Nanobody variants against a DUF5655 domain-containing protein

The target was a DUF5655 domain-containing protein from Eubacteriales.

Target sequence: MTDDELLFFDSMPQMLPIYEAFCQGLADRGLAFTAKVSRTQISLRNRYVFAAVSLPWRKVKGWPEEYLLVSLGLSYHKESPRVAVATEPYPNRWTHHILLTTSKEVDAELLDWTEEAYRFALIK

Starting nanobody, numbered sequentially along the chain: EVKLVESGGGLVQPGGSLRLSCAASGGDFSEYDMGWYRQTPGKQRDLVADITELDTARYGDSVKGRFTISRDNTKNTVYLQMNSLKPEDTAVYYCAREASYNRGGRLEFTLYWGQGTQVTVSS

Co-folded model of the target and the binder:
């Protein structure tokens, strides 16, 4: 965990444990990556960005007040009730957004999806 | 050196559409957040929309549902599609590239700006 990553969570430190669990889950699977912090997000990268996390920016109707948003880049539209929003910025490039409110939601399913995104980024 | 060149501004009637383009040079465009800001005389530049490396877009309240930001990394270009234009959208529109640095345990942000393109919405 870098200082930049810690500073990103200064505005909502209760979301940091969820991010830590997410990163630990990837590390436990042997998935090497770097984190790049911007004003809006932390992007996770191997050769290319495969995932990002962000904090609430403004209210979205029907969304909780506090969450960690996980964004995953896949080559297809993954259907699941856990996917709050999915967009296709390019043909066959889908960004999926998943809301996490507890560390417990960093489970095998989420990590499987993230590993798919990881493998997709290696070959893009 | 980073260079951002906006185009596509002009005069348009209320209800009309314009598409702004921002061509970037002087670095790898795809690794940075990009944004569009606008400014009217005597006011600060306001965020219109930004877009992340993973193509996650955010919009200012006054433009949500009417404007769409997108990027084409093969052309190093970011776009702003502006639909249902209103006189209140009249402004100079600036493209920006955002980068961040850790400096002594503090995140600092750098914005590189283009020259701006005028959009005028008037009957």
């Amino acid at each position: 965990m870098t200082d930049d990553e810690l500073l990103f969570f200064d505005s909502m430190p209760q979301m940091l444990p969820i991010y830590e669990a997410f990163c630990q889950g990837l590390a436990d699977r042997g998935l090497a990556f770097t984190a790049k912090v911007s004003r809006t997000q932390i992007s996770l990268r191997n050769r290319y960005v495969f995932a990002a996390v962000s904090l609430p920016w403004r209210k979205v109707k029907g969304w909780p007040e506090e969450y960690l948003l996980v964004s995953l880049g896949l080559s297809y539209h993954k259907e699941s009730p856990r996917v709050a929003v999915a967009t296709e910025p390019y043909p066959n490039r889908w960004t999926h957004h998943i809301l996490l409110t507890t560390s417990k939601e960093v489970d095998a399913e989420l990590l499987d999806w993230t590993e798919e995104a990881y493998r997709f980024a290696l070959i893009k | 050196e980073v260079k951002l060149v906006e185009s596509g501004g002009g005069l348009v009637q209320p209800g009309g559409s314009l598409r702004l383009s921002c061509a970037a040079s002087g670095g790898d465009f795809s690794e940075y957040d990009m944004g569009w800001y606008r400014q009217t005389p005597g006011k600060q530049r306001d965020l219109v929309a930004d877009i992340t490396e993973l193509d996650t877009a955010r919009y200012g309240d006054s433009v949500k549902g009417r404007f769409t930001i997108s990027r084409d990394n093969t052309k190093n270009t970011v776009y702003l599609q502006m639909n249902s234009l209103k006189p209140e959208d009249t402004a100079v529109y600036y493209c920006a590239r955002e980068a961040s640095y850790n400096r002594g345990g503090r995140l600092e942000f750098t914005l590189y700006w283009g020259q701006g393109t005028q959009v005028t919405v008037s009957s």

All structures and outcomes were computed by a structure prediction model, and none was confirmed by experiment.

With the starting nanobody as the reference, the first mutant swapped Leu107 to Phe in CDR3, where the leucine lay against the target's Asp4 and Val37. It scored far below the reference. No reliable binding arrangement emerged, perhaps because a rigid ring fitted poorly there.

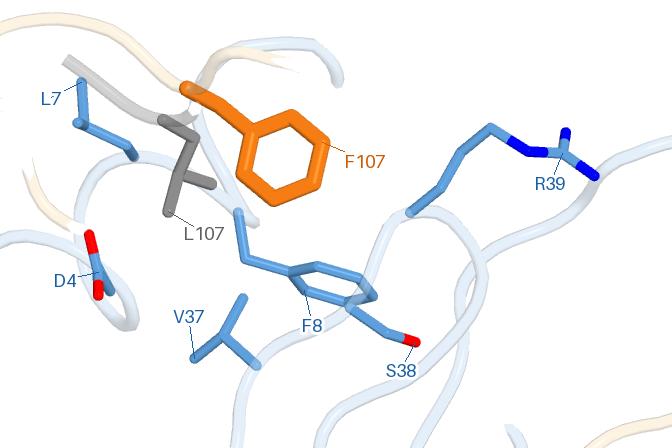
Leu107 to Phe, with the old side chain gray, the new one orange, and target Asp4, Leu7, Phe8, Val37, Ser38 and Arg39 blue. The close-ups each come from a single predicted structure, whose polar contacts are dashed; the discussion ignores those that don't recur across predictions.

Arg58 to Leu changed a CDR2 residue that rested on target Thr40 and Trp57, near the like charge of target Arg39. The swap was predicted to be very harmful. The binder's placement became uncertain, suggesting that arginine's packing outweighed any repulsion.

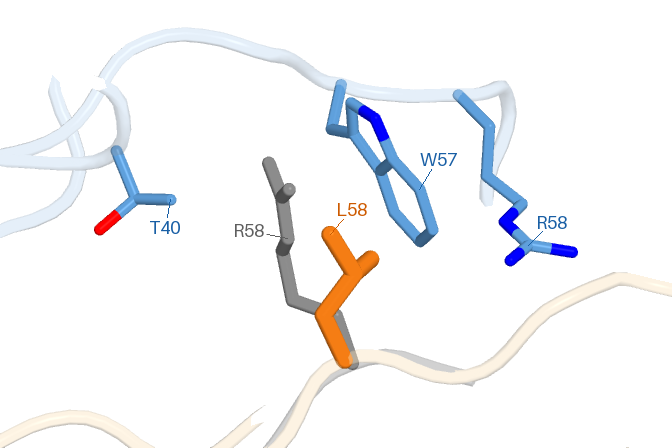
Arg58 to Leu, overlaid on the reference pose, with target Thr40, Trp57 and Arg58.

In CDR3, Phe109 to Ser removed a ring that covered target loop residues Ser38 and Arg39. This mutant scored below the reference. Serine only grazed Arg39, and new contacts from binder Thr52 and Ser100 apparently could not replace the ring's broad surface.

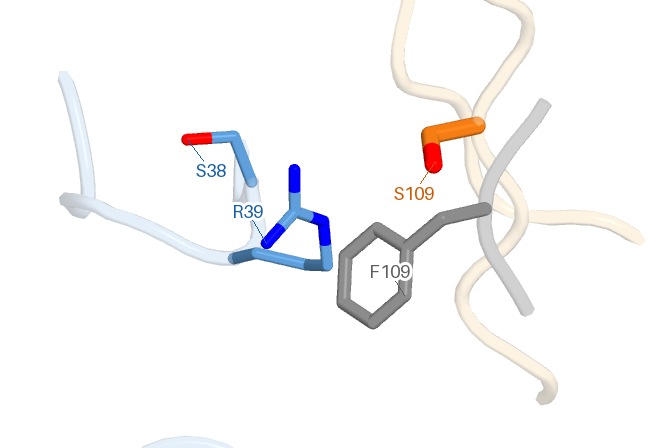
Phe109 to Ser beside target Ser38 and Arg39.

Thr56 to Ile altered the CDR2 residue touching His97 on a target strand. It was predicted to be harmless but no improvement, and was not kept. Isoleucine, which branches like threonine, made the same contact, so the hydroxyl seemed dispensable.

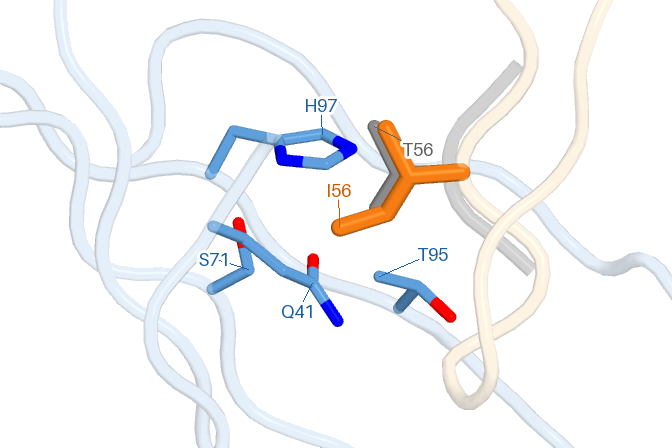
Thr56 to Ile with target Gln41, Ser71, Thr95 and His97.

One mutant combined Tyr59 to Gln with Gly105 to Asp. The tyrosine's backbone had hydrogen-bonded to target Arg58, while the glycine just brushed target Leu7. Together they scored far below the reference. The modelled complex was too uncertain to read, and neither swap could be singled out.

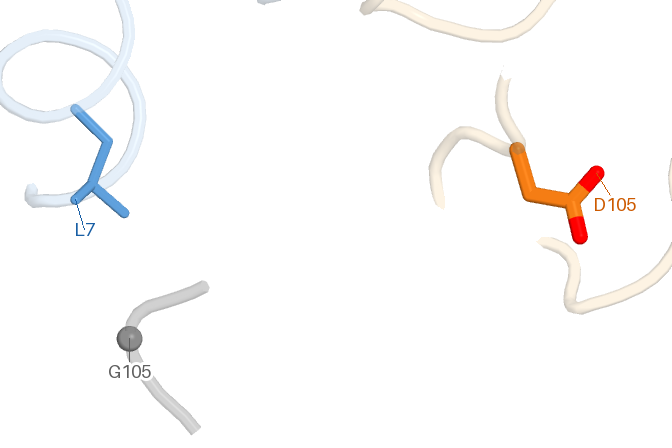
Gly105 to Asp, overlaid on the reference pose, near target Leu7.

Arg58 to Ile and Tyr59 to Ile replaced CDR2 neighbours, the first touching target Thr40 and Trp57 and the second bonded through its backbone to target Arg58. The pair was predicted to be very harmful. No dependable pose remained; losing the arginine may have sufficed, as with leucine, though the effects were not separated.

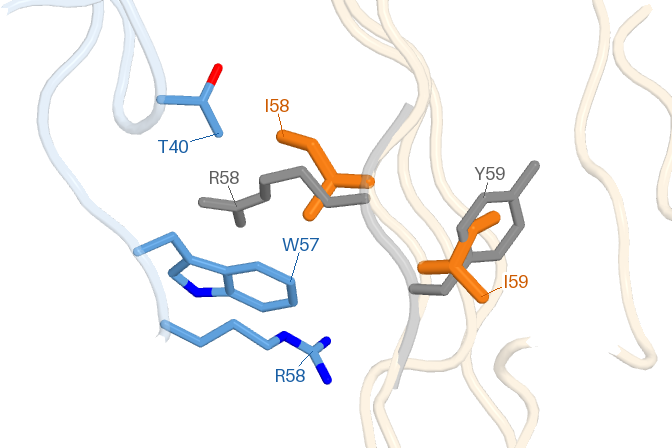
Arg58 to Ile and Tyr59 to Ile, overlaid on the reference pose, with target Thr40, Trp57 and Arg58.

Thr56 to Tyr returned to the binder position against target His97. The result scored far below the reference. The nanobody could not be placed reliably, and since isoleucine had been tolerated, the site probably lacked room for a large ring.

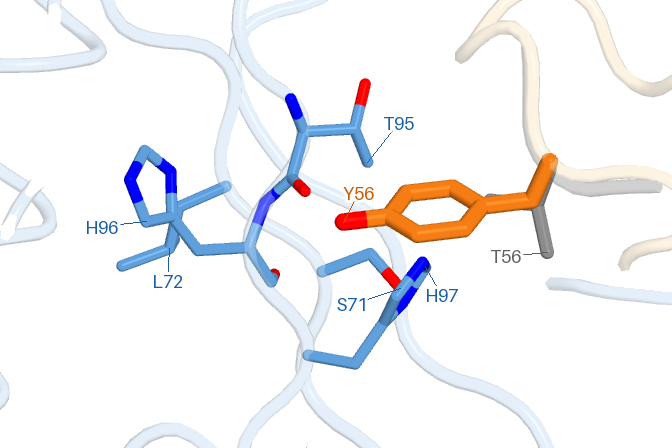
Thr56 to Tyr, overlaid on the reference pose, with target Ser71, Leu72, Thr95, His96 and His97.

Gly105 to Tyr added a side chain where CDR3 had skimmed target Leu7. It was predicted to be strongly harmful. The binding geometry was left unresolved. Both mutants that replaced this glycine fared badly, so the loop may have needed its small size or backbone freedom.

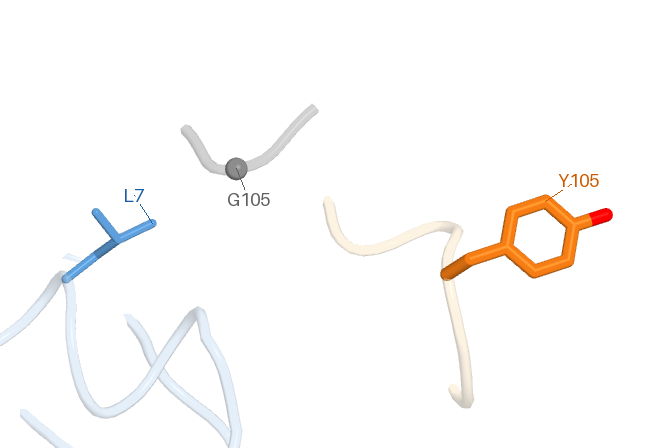
Gly105 to Tyr, overlaid on the reference pose, near target Leu7.

Ser30 to Arg and Asp33 to Glu came together in CDR1. The serine had no regular partner, and the aspartate hydrogen-bonded to target Ser38 and Thr40. This mutant scored above the reference and replaced it. Arg30 lay against target Tyr48 and hydrogen-bonded to it, while Glu33 kept both bonds and added target Gln41, plausibly through its longer reach. Binder Glu53 also bonded to Gln41, giving up a hydrogen bond to target Ser43 and a salt bridge to target Arg45. This mutant alone could not apportion the credit.

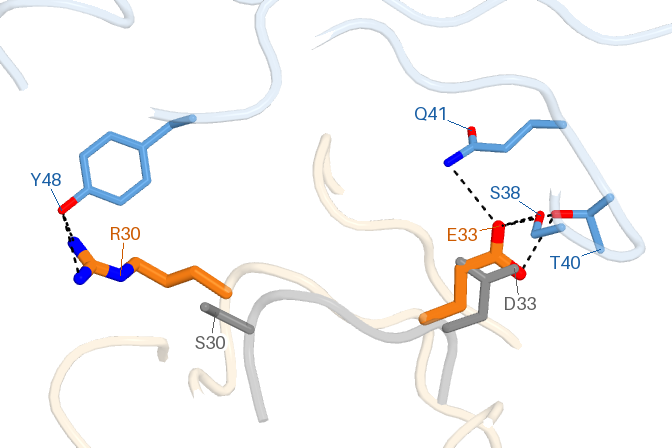
Ser30 to Arg and Asp33 to Glu with target Ser38, Thr40, Gln41 and Tyr48.

Arg30 to Phe was paired with Leu54 to His. The arginine had engaged target Tyr48, and the CDR2 leucine sat among target Val49, Ala51 and Ser71, its backbone bonded to target Thr95. The combination scored far below the reference. It gave no trustworthy complex. A polar ring in the leucine's largely nonpolar site was a plausible cause, but neither swap was tested alone.

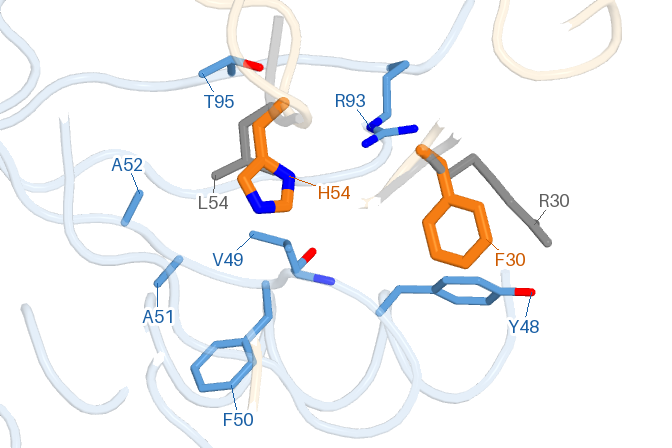
Arg30 to Phe and Leu54 to His, overlaid on the reference pose, with target residues including Tyr48, Val49, Ala51 and Thr95.

Glu53 to Tyr replaced a CDR2 acid that formed a salt bridge with target Lys36, hydrogen-bonded to target Gln41 and touched target Val49. The swap was predicted to be harmful. Tyrosine spread over the target's Ser38, Gln41, Ser43 and Val49, but the salt bridge vanished, and binder Arg30 and Glu33 each lost a hydrogen bond. Charge pairing seemed worth more here than extra packing.

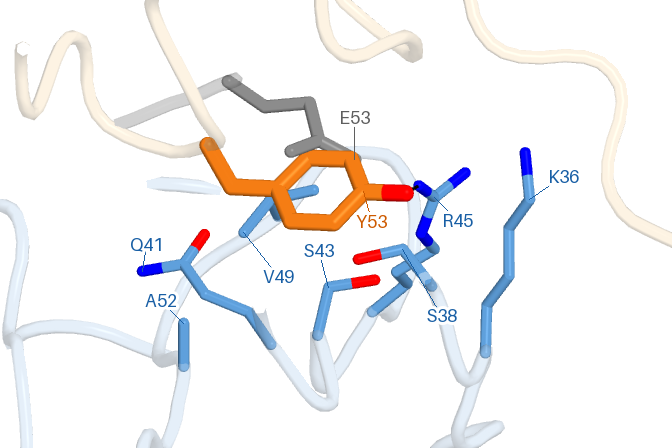
Glu53 to Tyr among target residues including Lys36, Ser38, Gln41, Ser43, Arg45 and Val49.

Leu107 to Arg revisited the CDR3 contact with target Asp4 and Val37. Predicted to be helpful, it was carried forward. Arginine left Val37 but formed a salt bridge with Asp4, on a target helix. Binder Glu53 regained target Arg45, while binder Glu33 lost its bond to target Gln41. A flexible, positive side chain probably suited this acidic spot better than leucine or phenylalanine.

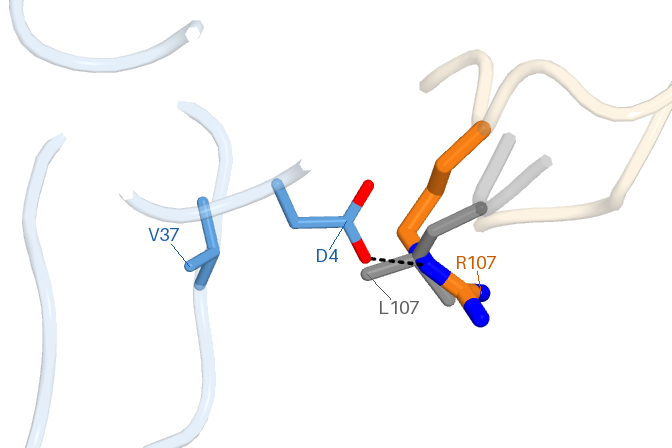
Leu107 to Arg with target Asp4 and Val37.

Arg30 to Ser restored the starting residue where arginine leaned on target Tyr48. The mutant scored about level with the reference, which kept Arg30. Serine made no lasting contact, implying that the Tyr48 interaction added little and that Glu33 had probably supplied the earlier CDR1 gain.

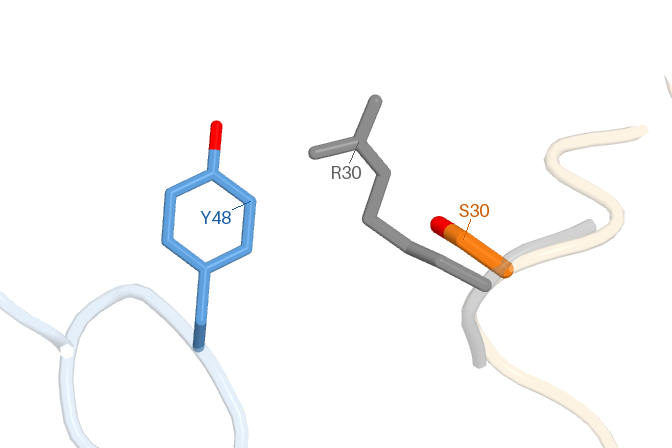
Arg30 to Ser beside target Tyr48.

Glu33 to Met changed the CDR1 side chain hydrogen-bonded to target Ser38 and Thr40. It scored below the reference. Methionine still touched Thr40 but made neither bond, so length without a good acceptor for those hydroxyls appeared insufficient.

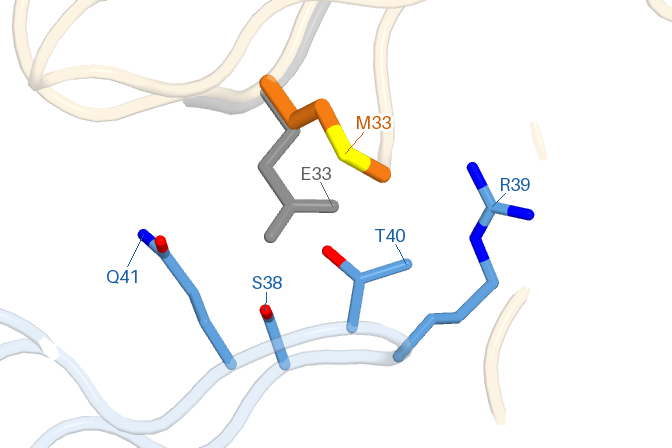
Glu33 to Met with target Ser38, Arg39, Thr40 and Gln41.

Asn102 to Arg altered a CDR3 residue that had contacted target Asp4 in the starting design but had no consistent partner in the current reference. The swap was predicted to be helpful and was kept. Arg102 gave Asp4 a second salt bridge, the likely source of the gain, and binder Glu33 added a hydrogen bond to the backbone of target Thr40.

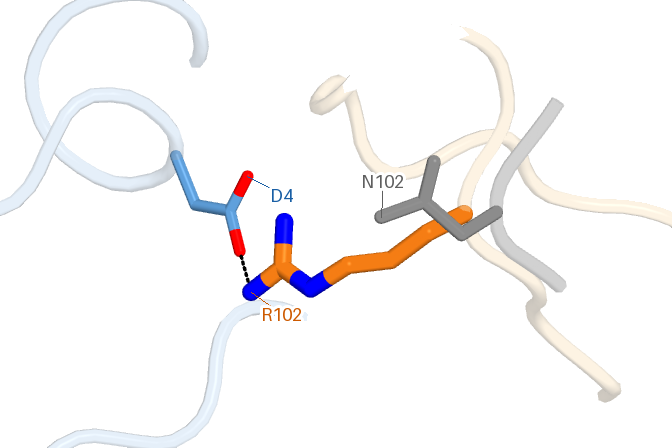
Asn102 to Arg beside target Asp4.

Ala99 to Gly trimmed a CDR3 residue that made no sustained contact with the target. The mutant scored above the reference and took its place. Glycine made none either, so direct contacts did not explain the result. Added flexibility may have let nearby residues resettle: binder Glu98 gained a salt bridge to target Lys36, and binder Glu33 engaged target Gln41 while losing a salt bridge to target Arg39 and some contact with target Thr40.

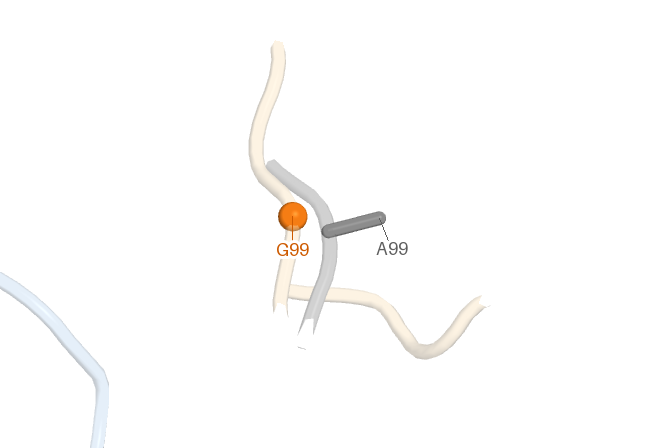
Ala99 to Gly, with no target residue close enough to draw.

The best design carried Ser30 to Arg, Asp33 to Glu, Ala99 to Gly, Asn102 to Arg and Leu107 to Arg. It scored far above the start, and its interface was predicted with confidence.

Final sequence: EVKLVESGGGLVQPGGSLRLSCAASGGDFREYEMGWYRQTPGKQRDLVADITELDTARYGDSVKGRFTISRDNTKNTVYLQMNSLKPEDTAVYYCAREGSYRRGGRREFTLYWGQGTQVTVSS

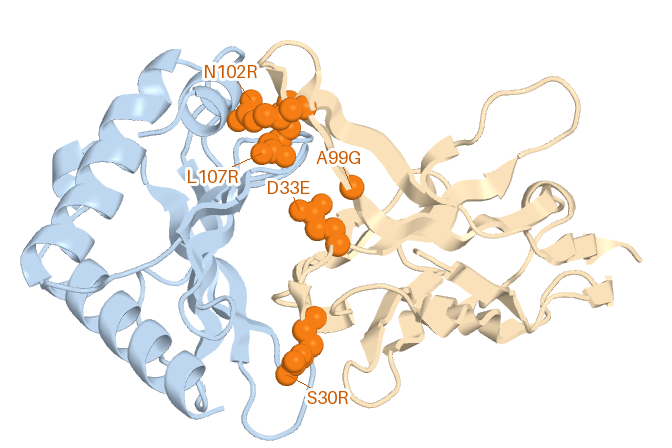
The final complex, with the target pale blue, the binder pale orange and side chains that differ from the start as orange spheres.

Overall, the predictions favored a binder that matched the target's local chemistry: arginines at 102 and 107 for target Asp4, glutamate at 33 for the hydrogen-bond donors of the target's Ser38 to Gln41 loop, and glutamate at 53 near target Lys36 and Arg45. Packing appeared to rest on binder Phe109 over that same loop, binder Arg58 against target Thr40 and Trp57 and, less certainly, binder Leu54 against target Val49 and Ala51. Glycine was preferred at binder positions 99 and 105, while 56 accepted threonine or isoleucine and 30 accepted arginine or serine. The predictions disfavored aromatic rings at 53, 56, 105 and 107, a shorter nonpolar residue at 58, a small polar one at 109, and loss of the carboxylate at 33.